Q-and-A practice on one binding site follows, and the problem it poses is one of mixed chemistry. The target is the Rz1 lytic protein, a small lipoprotein that helps phages breach the outer membrane of their host. Its site joins a proline-rich loop to helices that carry several acidic side chains beside small greasy patches. A binder must satisfy the acids and still cover the grease. The binder here is an antibody Fv, with chains VH and VL, each numbered sequentially from its first residue.

Target: MTVLPLMLLVLSLTGCGSTKTEYVSAPHVPIPASLTADCPIPDIPDKMTWGDIAEYNIELMSVIKACNLDKRAIREIEAERVK
Starting binder: VH: EVQLVQSGAEVKKPGASVKVSCKASGYTFTSYWMYWVRQAPGQGLEWIGEILPYNGATNFNEKFKSRATLTVDTSTSTAYLELSSLRSEDTAVYYCARRLFPTYWGQGTLVTVSS VL: DIQMTQSPSSLSASVGDRVTITCKASQNINSRLAWFQQKPGKAPKGLIYSASSLQSGVPSRFSGSGSGTDFTLTISSLQPEDFATYYCQQKYSTPWTFGQGTKVEIK

The structures are modelled, and every effect on binding given here comes from a calculated interface score, not from an experiment. In the starting model, VH covers target Pro40, Pro42, Val63 and Ala66 and reaches Asp43, Glu59 and Asp70, while VL gathers around target Asp52 and Glu55. This design is the first template.

Q: VH Phe101, in CDR-H3, packs on target Asp52, Glu55 and Tyr56. VL Tyr49, a framework residue, packs on Gly51, Asp52 and Glu55 and hydrogen-bonds to Asp52. Determine whether the variant with VH F101V and VL Y49R retains, exceeds or falls short of the template's binding.
A: It is predicted to retain it, so the template stays. VH Val101 touches only Glu55, while VL Arg49 forms salt bridges with Asp52 and Glu55. Perhaps the new charge pairing offsets the lost aromatic packing.

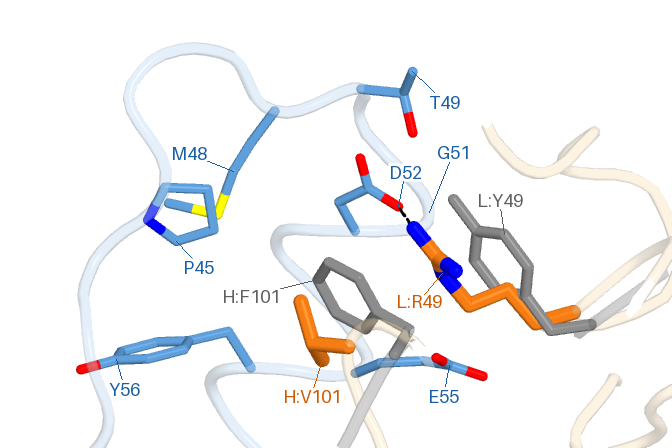
VL Y49R and VH F101V (old side chains gray, new ones orange, target blue), near target Asp52, Glu55 and Tyr56. Here and below, any dashes link polar atoms that lie close in one sampled model; the description keeps to bonds found in a majority of the models.

Q: VL Arg32, in CDR-L1, forms a salt bridge with target Glu55 and packs on Ile58. VL Ser50, in CDR-L2, hydrogen-bonds to Glu55. Were the binder to carry VL R32F and S50R together, how would it fare relative to the template?
A: Likely worse, so neither mutation is kept. The model places neither new side chain reliably. Losing the positive charge of Arg32 beside Glu55 may contribute, but the two changes cannot be separated.

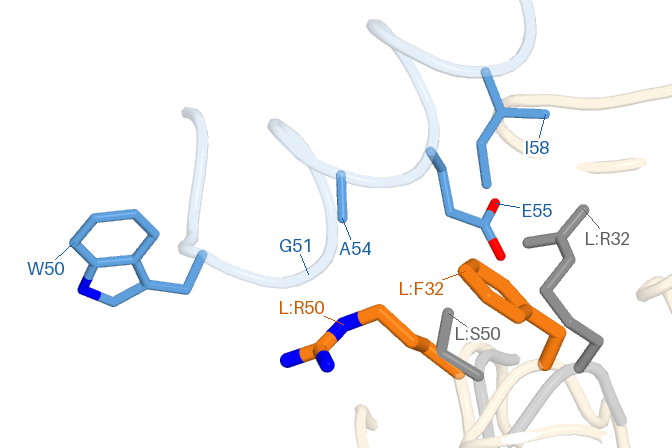
VL S50R and R32F, near target Gly51, Glu55 and Ile58.

Q: VL Trp96, in CDR-L3, has no steady contact with the target. True or false: VL W96H strengthens binding to the target.
A: True; binding is predicted to improve, and His96 joins the template. His96 does not touch the target either, and VH Leu100 even loses its packing on target Pro42. The contacts do not explain the gain.

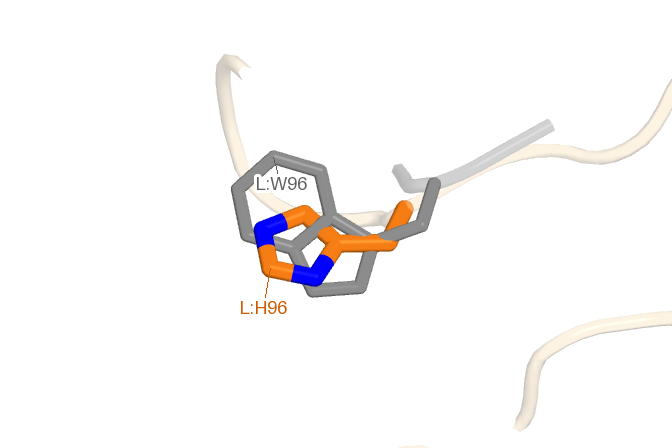
VL W96H, with no target residue close enough to be drawn.

Q: VH Thr103, in CDR-H3, has no steady target contact. VL Tyr49 now packs on target Asp52 and Glu55 and hydrogen-bonds to Asp52. Does the variant with VH T103Q and VL Y49L bind less well than the template?
A: No, it is predicted to bind better, and both mutations are carried forward. VL Leu49 keeps only the packing on Glu55, and VH Gln103 touches nothing. Elsewhere, VL Lys91 gains a salt bridge with Glu55, VL Ser53 a hydrogen bond to Thr49, and VH Leu100 packing on Pro42, while VH Trp33 loses Ala66. The extra charge pairing at Glu55 is a plausible reason, though neither mutation can claim the gain alone.

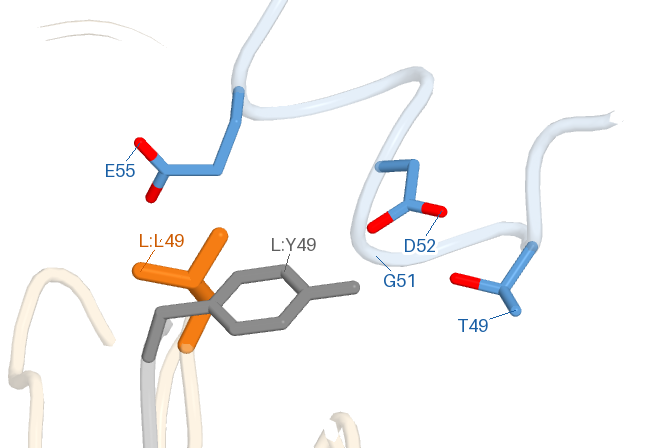
VL Y49L, near target Thr49, Gly51, Asp52 and Glu55.

Q: VH Ser31, in CDR-H1, hydrogen-bonds to the backbone of target Ile41, and VL Ser50 to Glu55. Should I expect VH S31W with VL S50K to boost binding?
A: No, expect a steep decline; the template is unchanged. Neither new side chain is placed with confidence. Both are far bulkier than serine, so poor fit is a reasonable guess, but blame cannot be divided.

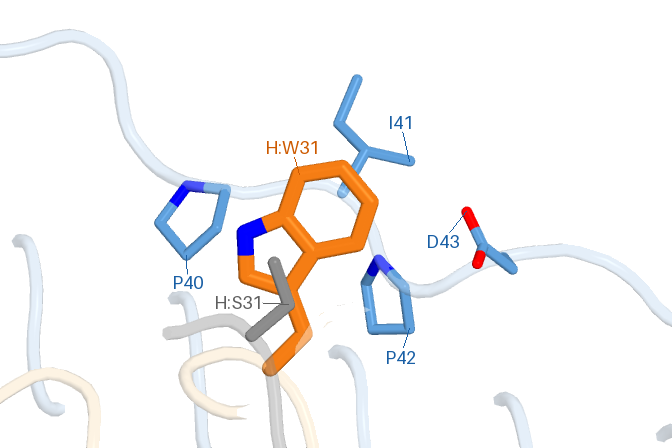
VH S31W, near target Pro40, Ile41, Pro42 and Asp43.

Q: VH Asn55, in CDR-H2, hydrogen-bonds to the backbone of target Ala66 and to Asp70. VL Ser50 still bonds to Glu55. So if I introduce VH N55P and VL S50H, does binding go down?
A: Yes, it is predicted to drop, and both are discarded. VL His50 keeps the bond to Glu55 and adds packing on Ala54, but VH Pro55 has no steady contact. Proline's side chain cannot hydrogen-bond, which may account for the loss.

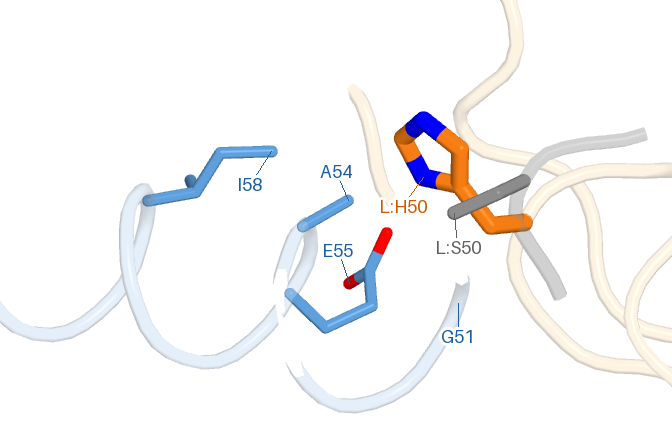
VL S50H, near target Gly51, Ala54, Glu55 and Ile58.

Q: VH Ser31 bonds to the backbone of target Ile41. Its neighbor VH Tyr32 packs on Pro42 and Asp43 and hydrogen-bonds to both the side chain and the backbone of Asp43. Determine whether VH S31G with Y32H retains, exceeds or falls short of the template's binding.
A: It is predicted to exceed it, and both mutations enter the template. VH His32 keeps the packing and the bond to the Asp43 backbone; Gly31 makes only light contact. VH Trp33 now engages Glu59. A smaller, still polar ring may suit this spot, but the pair is not resolved.

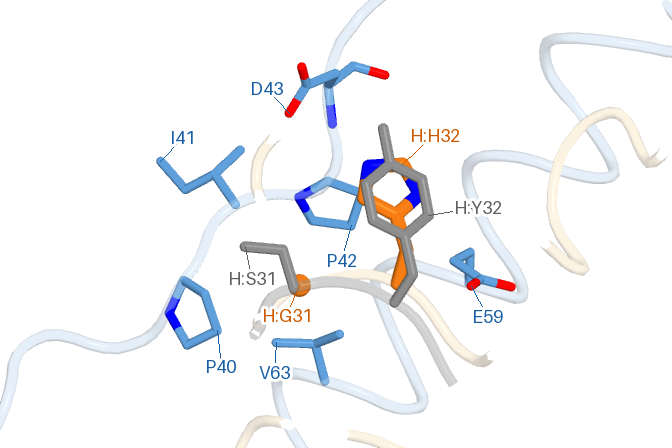
VH Y32H and S31G, near target Pro40, Ile41, Pro42 and Asp43.

Q: VH Gly31 only grazes the target. VH Tyr54, in CDR-H2, packs on target Pro40, Ala66, Cys67 and Asp70 and hydrogen-bonds to Asp70. Were the binder to carry VH G31S and Y54H, how would it fare against the template?
A: Likely better, so Ser31 returns and His54 is adopted. Ser31 regains its bond to the Ile41 backbone. His54 packs only on Pro40 but keeps Asp70, while VH Trp33 and Leu52 recover Ala66 and Val63. These regained contacts may outweigh the tyrosine's lost packing.

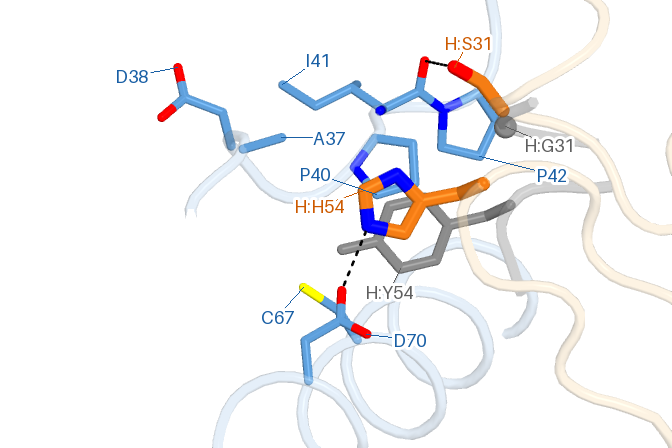
VH Y54H and G31S, near target Pro40, Ile41, Cys67 and Asp70.

Q: VH Asn55 bonds to the backbone of target Ala66 and to Asp70, on which it also packs. VL Ser53, in CDR-L2, bonds to Thr49. True or false: VH N55E with VL S53Q strengthens binding.
A: False; binding is predicted to become much weaker, and the template stands. Neither new side chain has a reliable placement. A negative charge set near Asp70 should be repelled, a likely part of the cause.

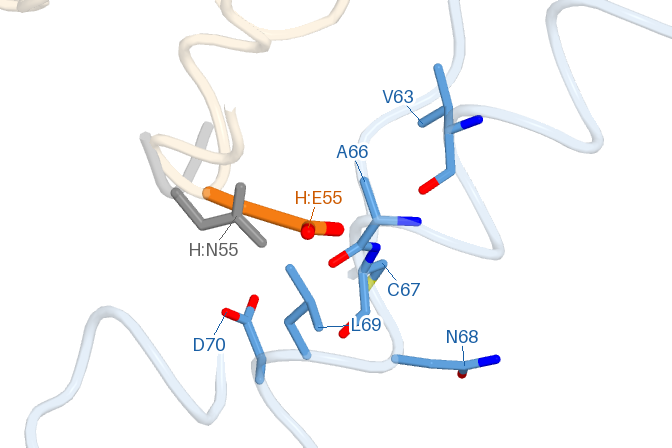
VH N55E, laid onto the earlier design's pose, near target Ala66, Cys67 and Asp70.

Q: Take VH Asn55 alone, with the same contacts to target Ala66 and Asp70. Does the N55D variant bind less well than the template?
A: Yes, far less well by prediction, and Asn55 stays. Asp55 is not placed confidently. With no second mutation to share the blame, the loss belongs to this swap, which is nearly equal in size but adds a negative charge. Repulsion from Asp70 is the natural inference.

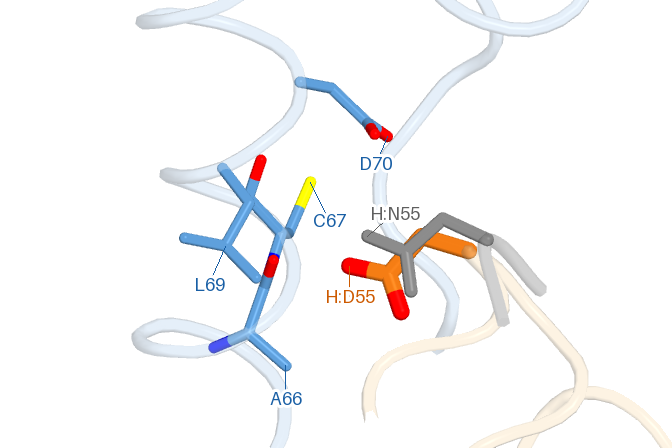
VH N55D, laid onto the earlier design's pose, near target Ala66, Cys67 and Asp70.

Q: VH Tyr27, in CDR-H1, scarcely meets target Asp43, while VH Ser31 bonds to the Ile41 backbone. Should I expect VH Y27F with S31G to boost binding?
A: No, expect no real change; the template keeps Tyr27 and Ser31. Phe27 meets Asp43 just as lightly, and Gly31 only brushes Pro40, Pro42 and Val63. The serine's bond is perhaps worth little on its own, though the pairing leaves that open.

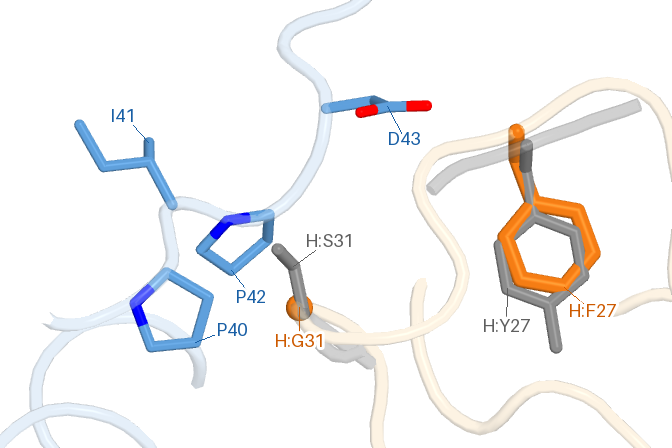
VH S31G and Y27F, near target Pro40, Ile41, Pro42 and Asp43.

Q: VH Thr30, in CDR-H1, lies at the rim and has only slight contact with target Pro40. So if I introduce VH T30V, does binding go down?
A: No, it is predicted to hold steady, and Thr30 remains. Val30 has the same slight contact. The two side chains are similar in size, and little seems to depend on this one.

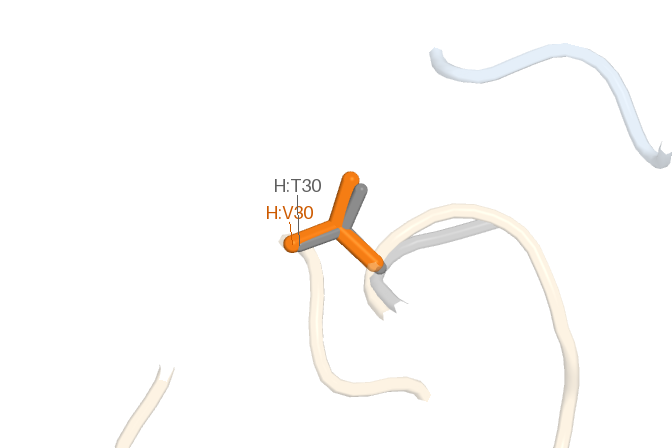
VH T30V, with no target residue close enough to be drawn.

Q: VH His32 packs on target Pro42 and Asp43 and bonds to the Asp43 backbone. VL Leu49 packs on Glu55. Determine whether VH H32F with VL L49I retains, exceeds or falls short of the template's binding.
A: It is predicted to fall short, so both are dropped. VH Phe32 still packs but cannot make the hydrogen bond, a probable cost. VL Ile49 still packs on Glu55, though VL Ser53 loses Thr49, so a share from L49I is possible.

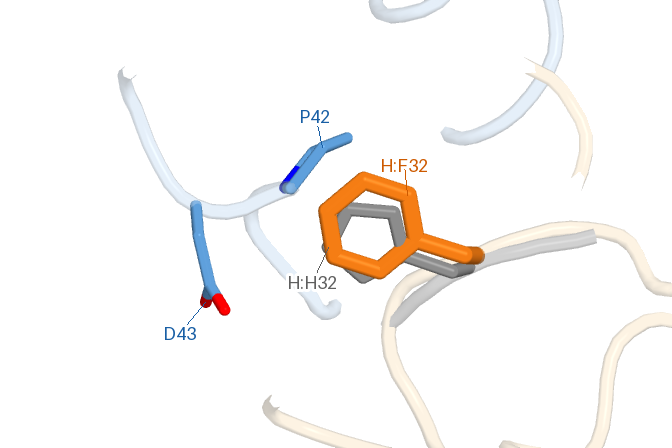
VH H32F, near target Pro42 and Asp43.

Q: VH His54 packs on target Pro40 and bonds to Asp70. VH Asn55 bonds to Asp70 and the Ala66 backbone. Were the binder to carry VH H54Y and N55K, how would it fare relative to the template?
A: Likely much worse, and neither is kept. Tyr54 preserves both contacts of His54. Lys55 gains a salt bridge with Asp70 but loses the bond to Ala66, and VH Trp33 also leaves Ala66. Apparently charge pairing does not replace what the neutral amide does here, though H54Y may share the blame.

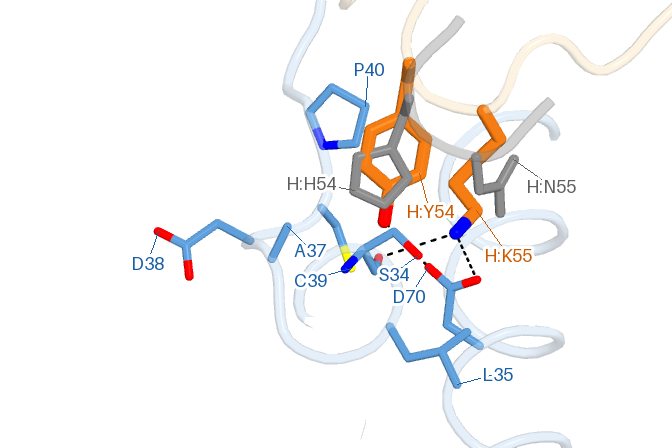
VH H54Y and N55K, near target Ala37, Asp38, Pro40 and Asp70.

Q: VH Leu100, in CDR-H3, packs on target Tyr56 and Glu59, and VH Asn55 holds Ala66 and Asp70. True or false: VH N55S with L100Q strengthens binding.
A: False; binding is predicted to weaken greatly, and the template survives. Ser55 hardly reaches Ala66 or Asp70. Gln100 bonds to Glu55 but gives up Tyr56. Serine's shorter side chain and the lost greasy contact could both matter.

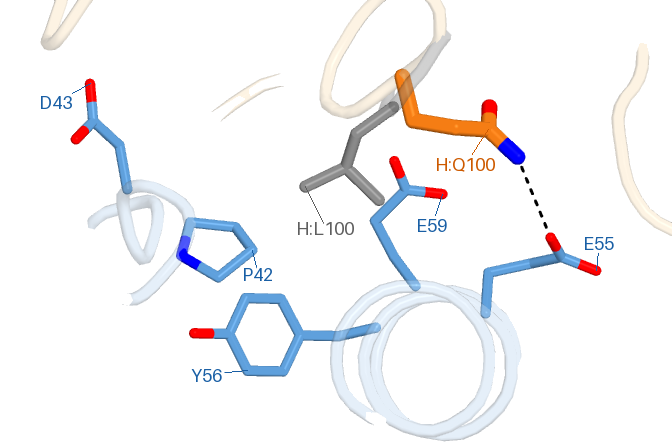
VH L100Q, near target Pro42, Glu55, Tyr56 and Glu59.

The best design overall is therefore the template reached when VH Y54H came in with G31S. It differs from the start by VH Y32H, Y54H and T103Q and VL Y49L and W96H. Its binding is predicted to be far stronger than the starting design's, on a modelled interface of moderate confidence.

Best design: VH: EVQLVQSGAEVKKPGASVKVSCKASGYTFTSHWMYWVRQAPGQGLEWIGEILPHNGATNFNEKFKSRATLTVDTSTSTAYLELSSLRSEDTAVYYCARRLFPQYWGQGTLVTVSS VL: DIQMTQSPSSLSASVGDRVTITCKASQNINSRLAWFQQKPGKAPKGLILSASSLQSGVPSRFSGSGSGTDFTLTISSLQPEDFATYYCQQKYSTPHTFGQGTKVEIK

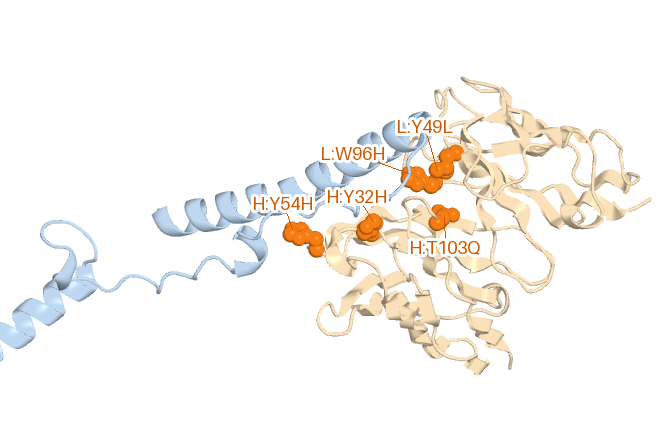
The whole complex, target pale blue and binder pale orange, with side chains changed from the start as orange spheres.

What does this target want from a binder? The predictions most firmly favor asparagine at VH 55, a neutral side chain that bonds to both the Ala66 backbone and Asp70. Aspartate alone is predicted to be very harmful there, and glutamate, lysine, serine and proline all appear in losing pairs. At VH 32, they favor an aromatic ring that can also hydrogen-bond to the Asp43 backbone; histidine looks better than tyrosine or phenylalanine, though always alongside another change. Histidine at VH 54, touching Pro40 and Asp70, carries the same caveat.

Around Glu55, the models favor keeping VL Arg32 and the small, polar VL Ser50, since arginine, lysine and histidine at position 50 all sit in losing pairs. Leucine at VL 49 looks preferable to tyrosine or isoleucine, again without isolated proof. A greasy VH Leu100 against Tyr56 seems worth preserving. VH 30 tolerates valine, and VH 31 accepts serine or glycine, while tryptophan there is suspect. Above all, the predictions advise against placing negative charge beside Asp70, and against assuming that a positive charge near an acid must help. VL W96H is a reminder that a predicted gain can come without any visible contact.